Substitutions in a nanobody against a Nif11 domain-containing protein

The target was a Nif11 domain-containing protein from Synechococcales, possibly a single domain of the full protein. Its modelled binding site lay on helices and mixed hydrophobic side chains with charged ones. All structures and binding effects described here were computed, and none was measured.

Target sequence: MSSNAAALYAQISSNPEQTQALFRQALQDPSGAMESICGLGKQLGLPVTPEDVRTHLASLDDDDSNRWLVKARGGL

Starting nanobody sequence: QVQLQESGGGLVQAGGSLRLSCTTSGFTHIVIADSWFRQAPGEEREFVGAIASFDGSTDYADSVKGRFTISRDNAKNTFYLQMNSLKTEDTAVYYCARLYIDDDSRLALVWGQGTQVTVSS

Residues were numbered sequentially along each chain, without an antibody numbering scheme. In the starting model, the binder's CDR3 loop reached from target L27 and P30 across to P50 and R54. CDR1 and CDR2 met target F23 and the stretch from L57 to L60, while framework residues covered target R24 and L27. Each variant carried one binder substitution and was compared with the parent sequence, meaning the best design up to that point.

The first substitution, D102Y, replaced a CDR3 aspartate whose contact with target R54 was a backbone hydrogen bond. Predicted affinity was much lower, and the starting sequence remained the parent. The variant could not be placed reliably on the target, so its contacts offered no explanation. A bulky ring may have disturbed the shape of the loop.

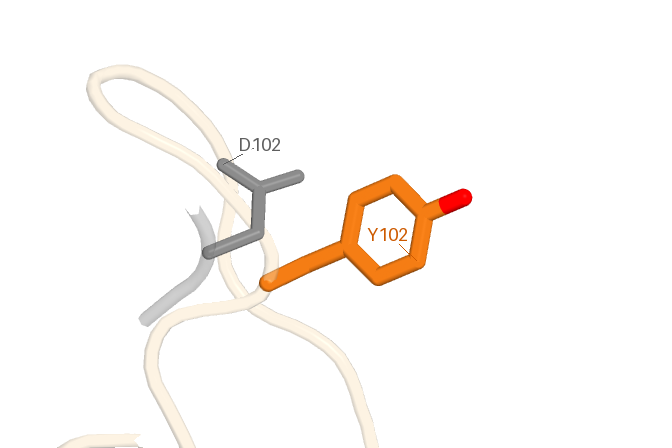
The D102Y substitution, with the old side chain in gray and the new one in orange; target residues, blue in the close-ups, were too distant to be drawn here. Throughout, dashed lines are the polar contacts of just the one model drawn; some don't hold up in repeat predictions, and the text doesn't count them.

L107F changed a CDR3 leucine that rested against target P30, A33 and M34. This variant had higher predicted affinity and became the parent sequence. The phenylalanine kept those neighbors and also reached target I37, although binder S105 lost touch with target E51. The larger ring probably covered this nonpolar patch more completely than leucine had.

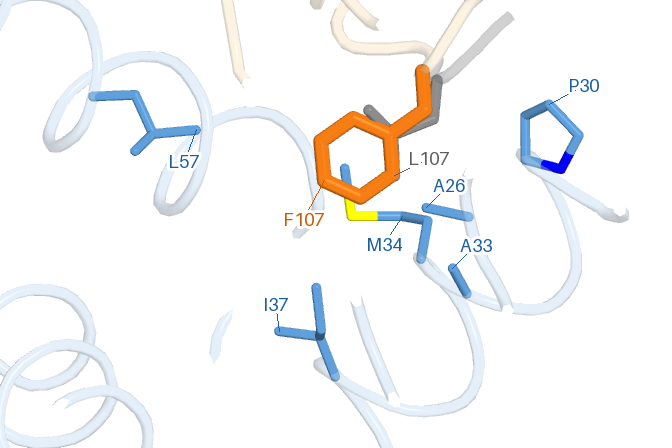
L107F with target A26, P30, A33, M34, I37 and L57.

Binder L99, in CDR3, lay against target A26 in the new parent, and L99I exchanged it for its isomer. Predicted affinity was far lower, so leucine stayed. Isoleucine touched target A26 and L27, but the binder shifted. Target R54 lost its backbone hydrogen bond with binder D102 and its salt bridge with D103, bonding to binder S105 instead. Branching closer to the backbone may have changed how CDR3 sat on the helix.

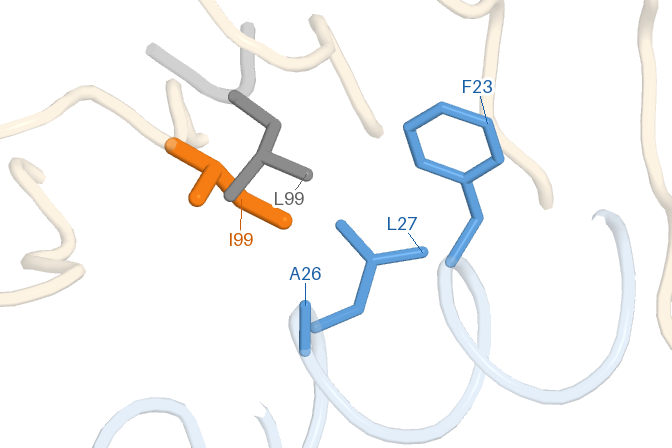
L99I beside target F23, A26 and L27.

S105T added a methyl group to a CDR3 serine that sat against target P50 and R54. The result was a much lower predicted affinity, and the variant was dropped. Threonine retained those contacts and hydrogen-bonded to target E51. However, the binder moved, its F37 left target L27, and its D102 and D103 lost their bonds to target R54. The branched side chain possibly needed more room than the position allowed.

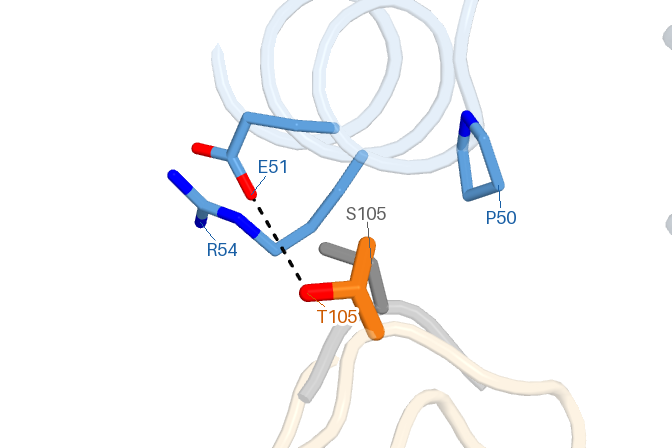
S105T with target P50, E51 and R54.

In A108W, tryptophan replaced a CDR3 alanine that only grazed target P30. Predicted affinity was about the same, and the parent sequence was kept. The tryptophan made equally little contact with P30, while the binder shifted and its L109 came away from that proline. This position seemed to accept bulk without putting it to use against the target.

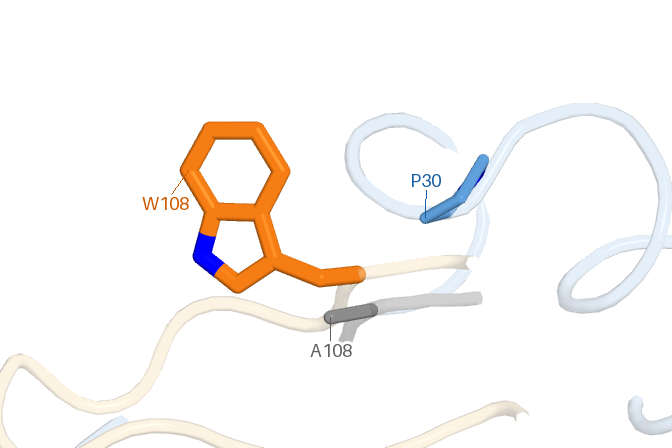
A108W near target P30.

D59Q removed the charge from a CDR2 aspartate that contacted target Q20 and formed a salt bridge with target R24. It left predicted affinity essentially unchanged and was not carried forward. In a shifted pose, glutamine still met Q20, but the salt bridge was gone. That ion pair may have contributed little overall, as often happens when water competes for charged groups.

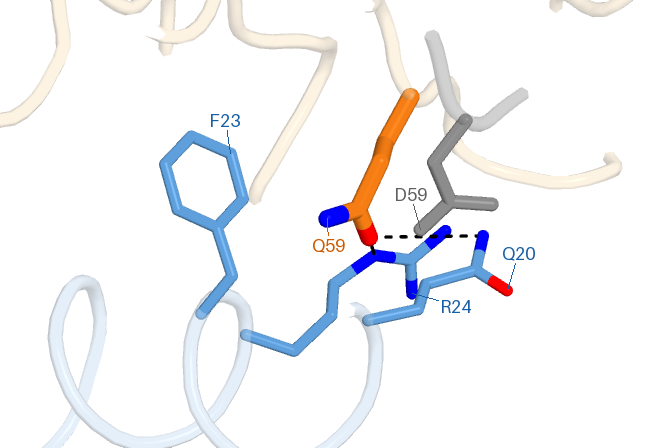
D59Q alongside target Q20, F23 and R24.

The CDR3 substitution I101Y put tyrosine in place of an isoleucine that leaned on target R54. Predicted affinity came out far lower than for the parent sequence, which was retained. Yet the tyrosine touched more of the target, spanning M34, V53, R54 and L57. Binder S105 gained a hydrogen bond to target E51, and binder D103 traded its salt bridge with target R54 for a backbone hydrogen bond. These contacts did not explain the loss, although fitting the ring may have strained the loop.

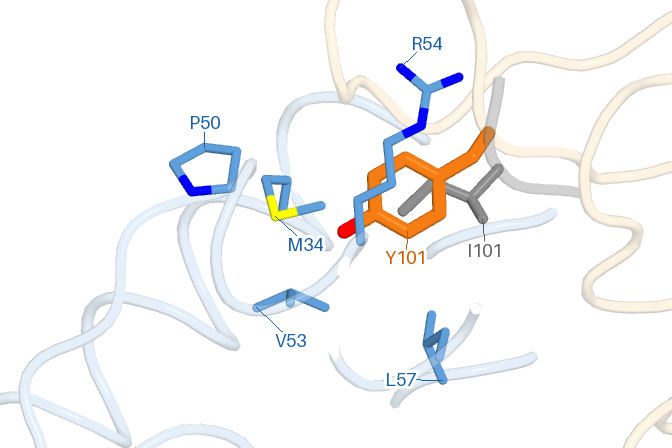
I101Y among target M34, P50, V53, R54 and L57.

S105M replaced the serine next to target P50 and R54 with a long, flexible, nonpolar side chain. The variant was set aside with a much lower predicted affinity. Methionine kept only the contact with R54. Binder F107 gained target A26, but F37 lost target L27, and the bonds from binder D102 and D103 to target R54 disappeared. As with threonine, added volume was a plausible cause.

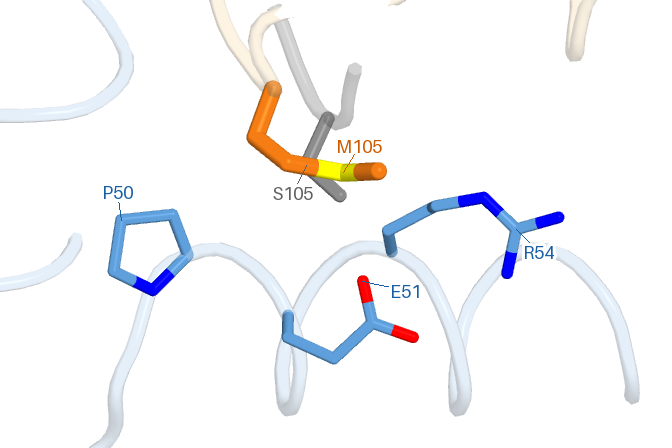
S105M near target P50, E51 and R54.

With S105Y, an aromatic ring took the place of the same serine beside target P50 and R54. Predicted affinity was again far lower, and serine was kept. Tyrosine lay against target P50, E51 and R54, while binder D102 and D103 no longer bonded to that arginine. Retaining a hydroxyl group apparently could not compensate for a larger side chain.

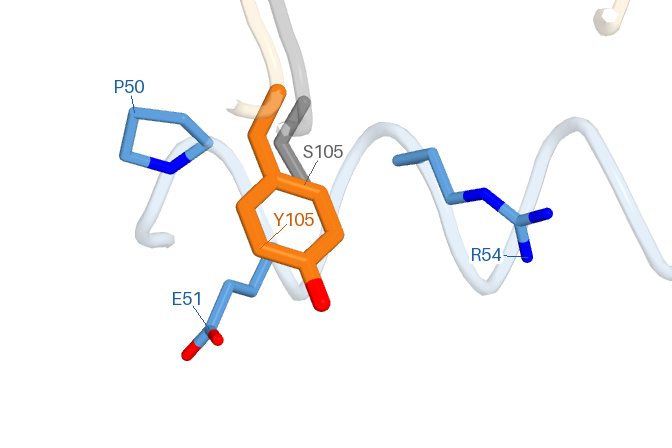
S105Y beside target P50, E51 and R54.

In CDR1, I32F enlarged an isoleucine that contacted target F23. This gave a much lower predicted affinity, leaving the parent sequence in place. The phenylalanine touched both F23 and target L57, but the binder moved and its F54 lost target L57 and L60. The new ring may have competed with the CDR2 ring for the same surface.

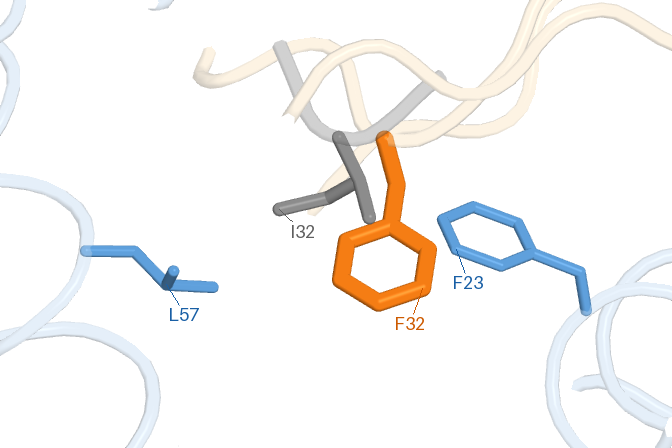
I32F with target F23 and L57.

D34N neutralized a CDR1 aspartate that had no consistent contact with the target. There was no appreciable change in predicted affinity, and the substitution was not adopted. The pose shifted, and asparagine only brushed target W68. Neither side chain seemed engaged enough for the charge to matter.

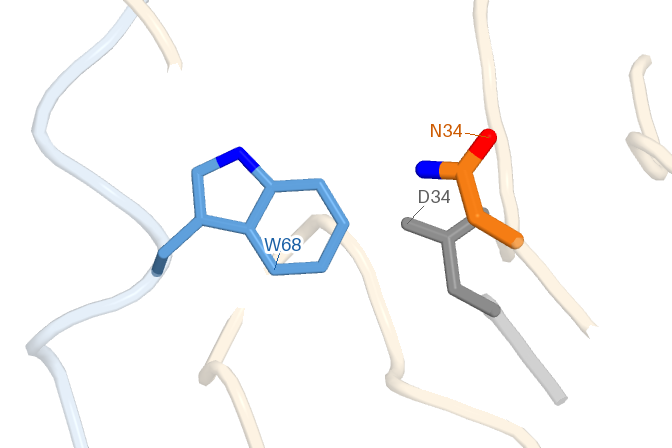
D34N near target W68.

S105K introduced a positive charge where the binder's serine met target P50 and R54. Predicted affinity was far lower, and the variant was discarded. No dependable arrangement of the complex emerged. Repulsion from the target arginine was conceivable, but the neutral replacements had also fared badly, which made size the simpler inference.

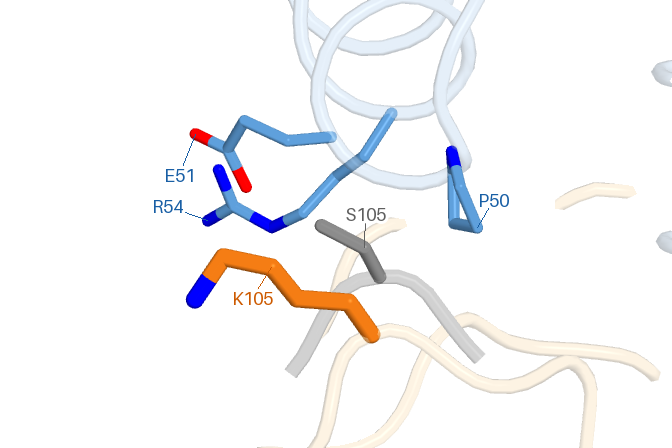
S105K with target P50, E51 and R54.

S105E placed the opposite charge at that serine, still adjacent to target P50 and R54 in the parent. It too had much lower predicted affinity and was not kept. Glutamate contacted target P50, E51 and R54 and formed a salt bridge with the arginine, but the binder shifted and its D102 and D103 lost their bonds there. A complementary charge apparently did not offset the cost of a longer side chain.

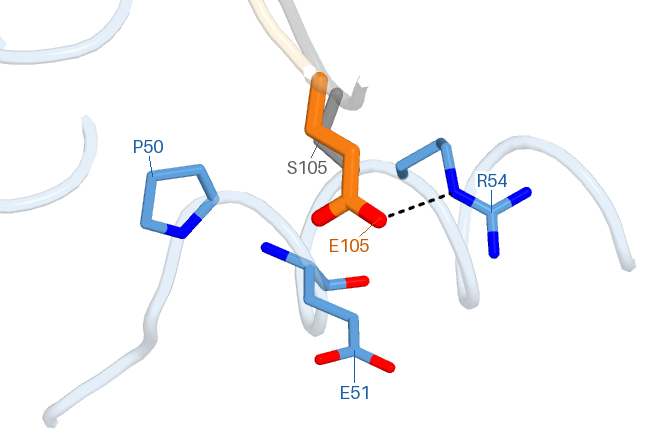
S105E alongside target P50, E51 and R54.

F107R exchanged the CDR3 phenylalanine covering target P30, A33, M34 and I37 for arginine. Predicted affinity was far lower, so phenylalanine remained. The variant's position on the target was too uncertain to assign contacts. Those nonpolar target residues offered no partner for a charge, which probably made arginine costly to bury.

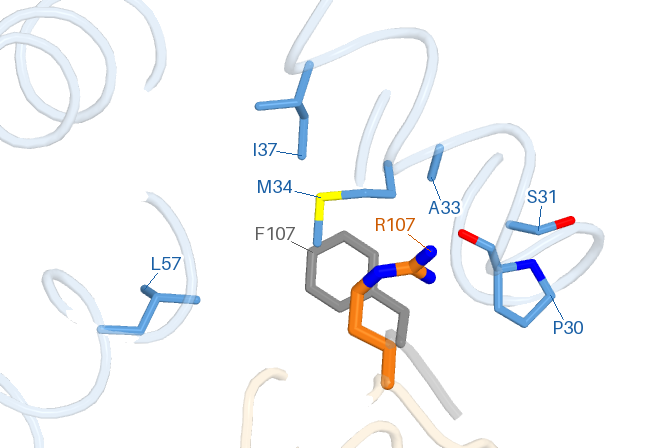
F107R overlaid on the parent's pose, with target P30, S31, A33, M34, I37 and L57.

Binder I30, in CDR1, touched target R54, L57, A58 and D61 before the substitution I30W. The variant's predicted affinity was lower, and the parent sequence stood. In a shifted pose, tryptophan kept target R54 and A58 and reached V70, but lost L57 and D61. The broad indole ring perhaps fitted this helix surface less well than the compact isoleucine.

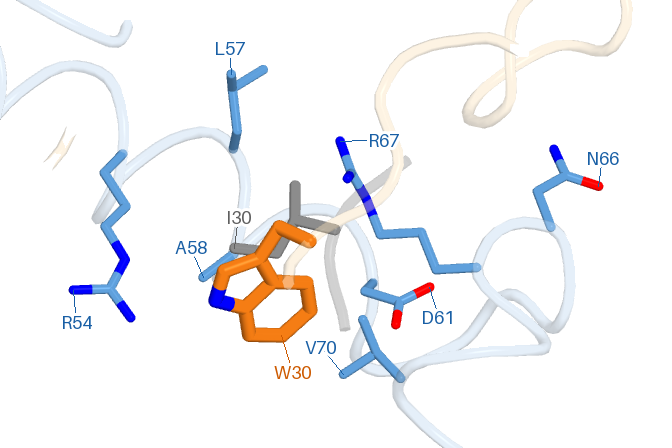
I30W among target R54, L57, A58, D61 and V70.

F54R put arginine in place of the binder's CDR2 phenylalanine, which lay against target L57, L60 and D61. Predicted affinity was higher, and this variant, which also carried L107F, became the parent sequence. The new arginine stayed against target L60 and hydrogen-bonded to its backbone, while binder F37 gained contact with target Q28. Arginine probably suited this spot because it combined a hydrocarbon stem for packing with a tip that donated a hydrogen bond. Nearby acidic target residues may also have favored its charge.

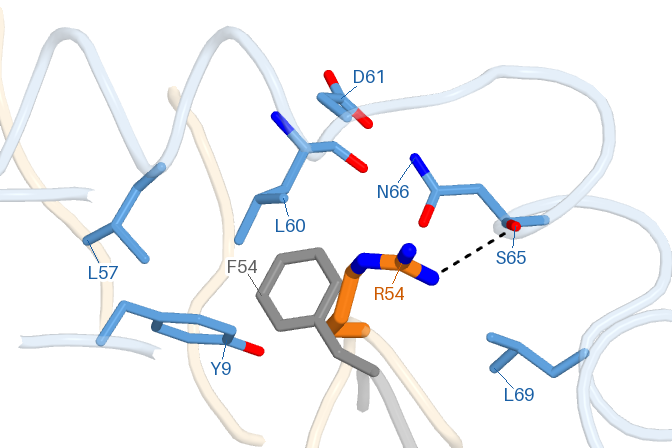
Binder F54R with target Y9, L57, L60, D61, S65, N66 and L69.

Next to it in CDR2, D55N changed an aspartate that made only marginal contact with target R73. Predicted affinity stayed near that of the new parent, and aspartate was retained. Asparagine had no persistent target contact, though the binder shifted and its R54 gained a hydrogen bond to target Y9. Position 55 appeared too peripheral to have much influence.

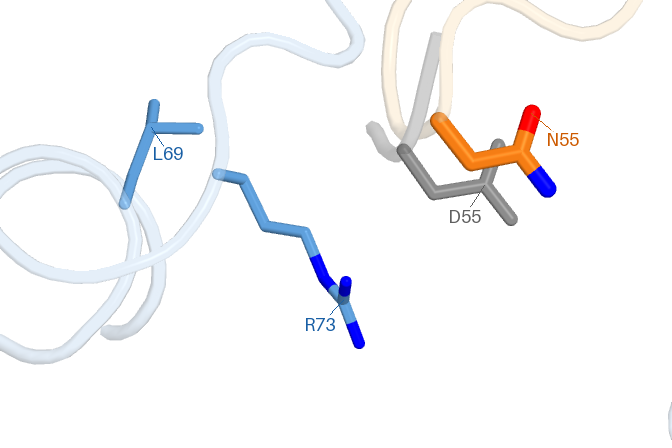
D55N near target L69 and R73.

A52N gave a polar amide to a CDR2 position where alanine rested on target F23. The variant was comparable to the parent in predicted affinity and did not replace it. Asparagine still touched F23, and in the altered pose binder R54 formed a salt bridge with target D61. Any benefit from that pair may have been balanced by placing a polar group against a hydrophobic ring.

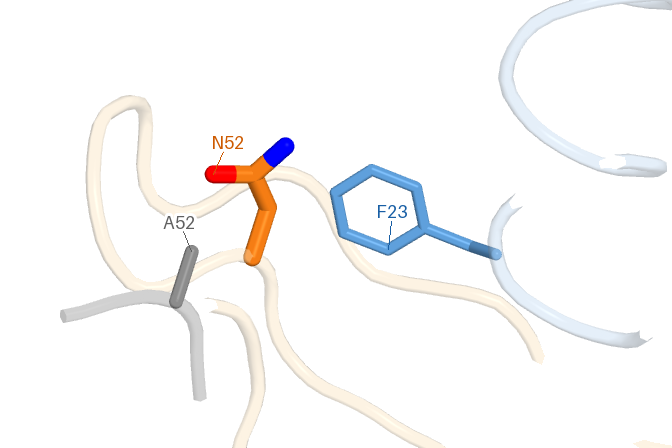
A52N beside target F23.

S105A removed the hydroxyl from the CDR3 serine lying against target P50 and R54. Predicted affinity was about unchanged, and the parent sequence kept its serine. Alanine preserved those contacts, although binder D102 and D103 lost their bonds to target R54. Losing those bonds was therefore unlikely, by itself, to explain the earlier results at position 105. Side-chain size fitted all of them better, with the caveat that only alanine was tried alongside F54R.

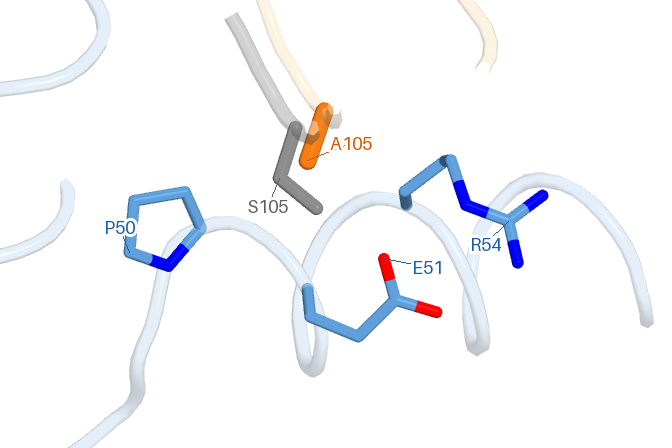
S105A with target P50, E51 and R54.

The best design overall carried L107F and F54R. Its predicted affinity was much higher than that of the starting nanobody, and its interface was modelled with moderate confidence.

Final nanobody sequence: QVQLQESGGGLVQAGGSLRLSCTTSGFTHIVIADSWFRQAPGEEREFVGAIASRDGSTDYADSVKGRFTISRDNAKNTFYLQMNSLKTEDTAVYYCARLYIDDDSRFALVWGQGTQVTVSS

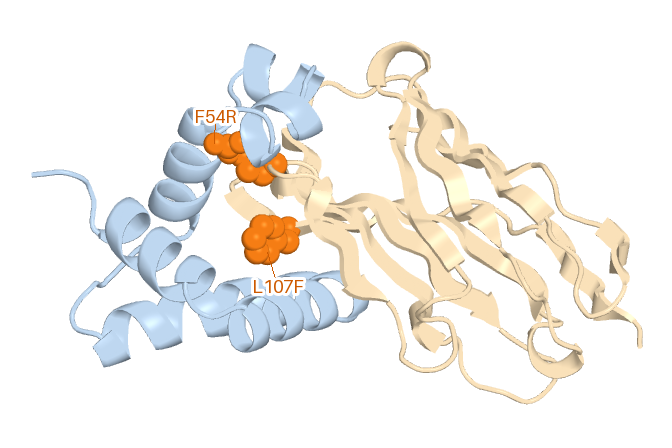
The whole final complex, with the target in pale blue, the binder in pale orange and the substituted binder side chains R54 and F107 as orange spheres.

The predictions favored a binder that covered the target's hydrophobic helix surfaces with closely fitting side chains. Phenylalanine was the best residue tried at binder position 107, over target P30, A33, M34 and I37. Binder I32, A33 and A52 met target F23, while F37, F47, L99 and L109 gathered around target L27, although several of these positions were never varied. At binder position 54, the predictions preferred arginine, which could both lie against target L60 and bond to its backbone. Near target P50 and R54, they favored keeping binder I101 and D102, with a small residue, serine or alanine, at position 105.

The changes to avoid, on these predictions, were a side chain larger than serine at binder position 105, arginine at 107, isoleucine at 99, and the aromatic replacements tried at 30, 32, 101 and 102. The negative charges at binder positions 34, 55 and 59 each appeared dispensable. Extra contacts, hydrogen bonds or salt bridges did not reliably mean higher predicted affinity, and both gains came from substitutions that suited their local surface while leaving the binder's pose in place.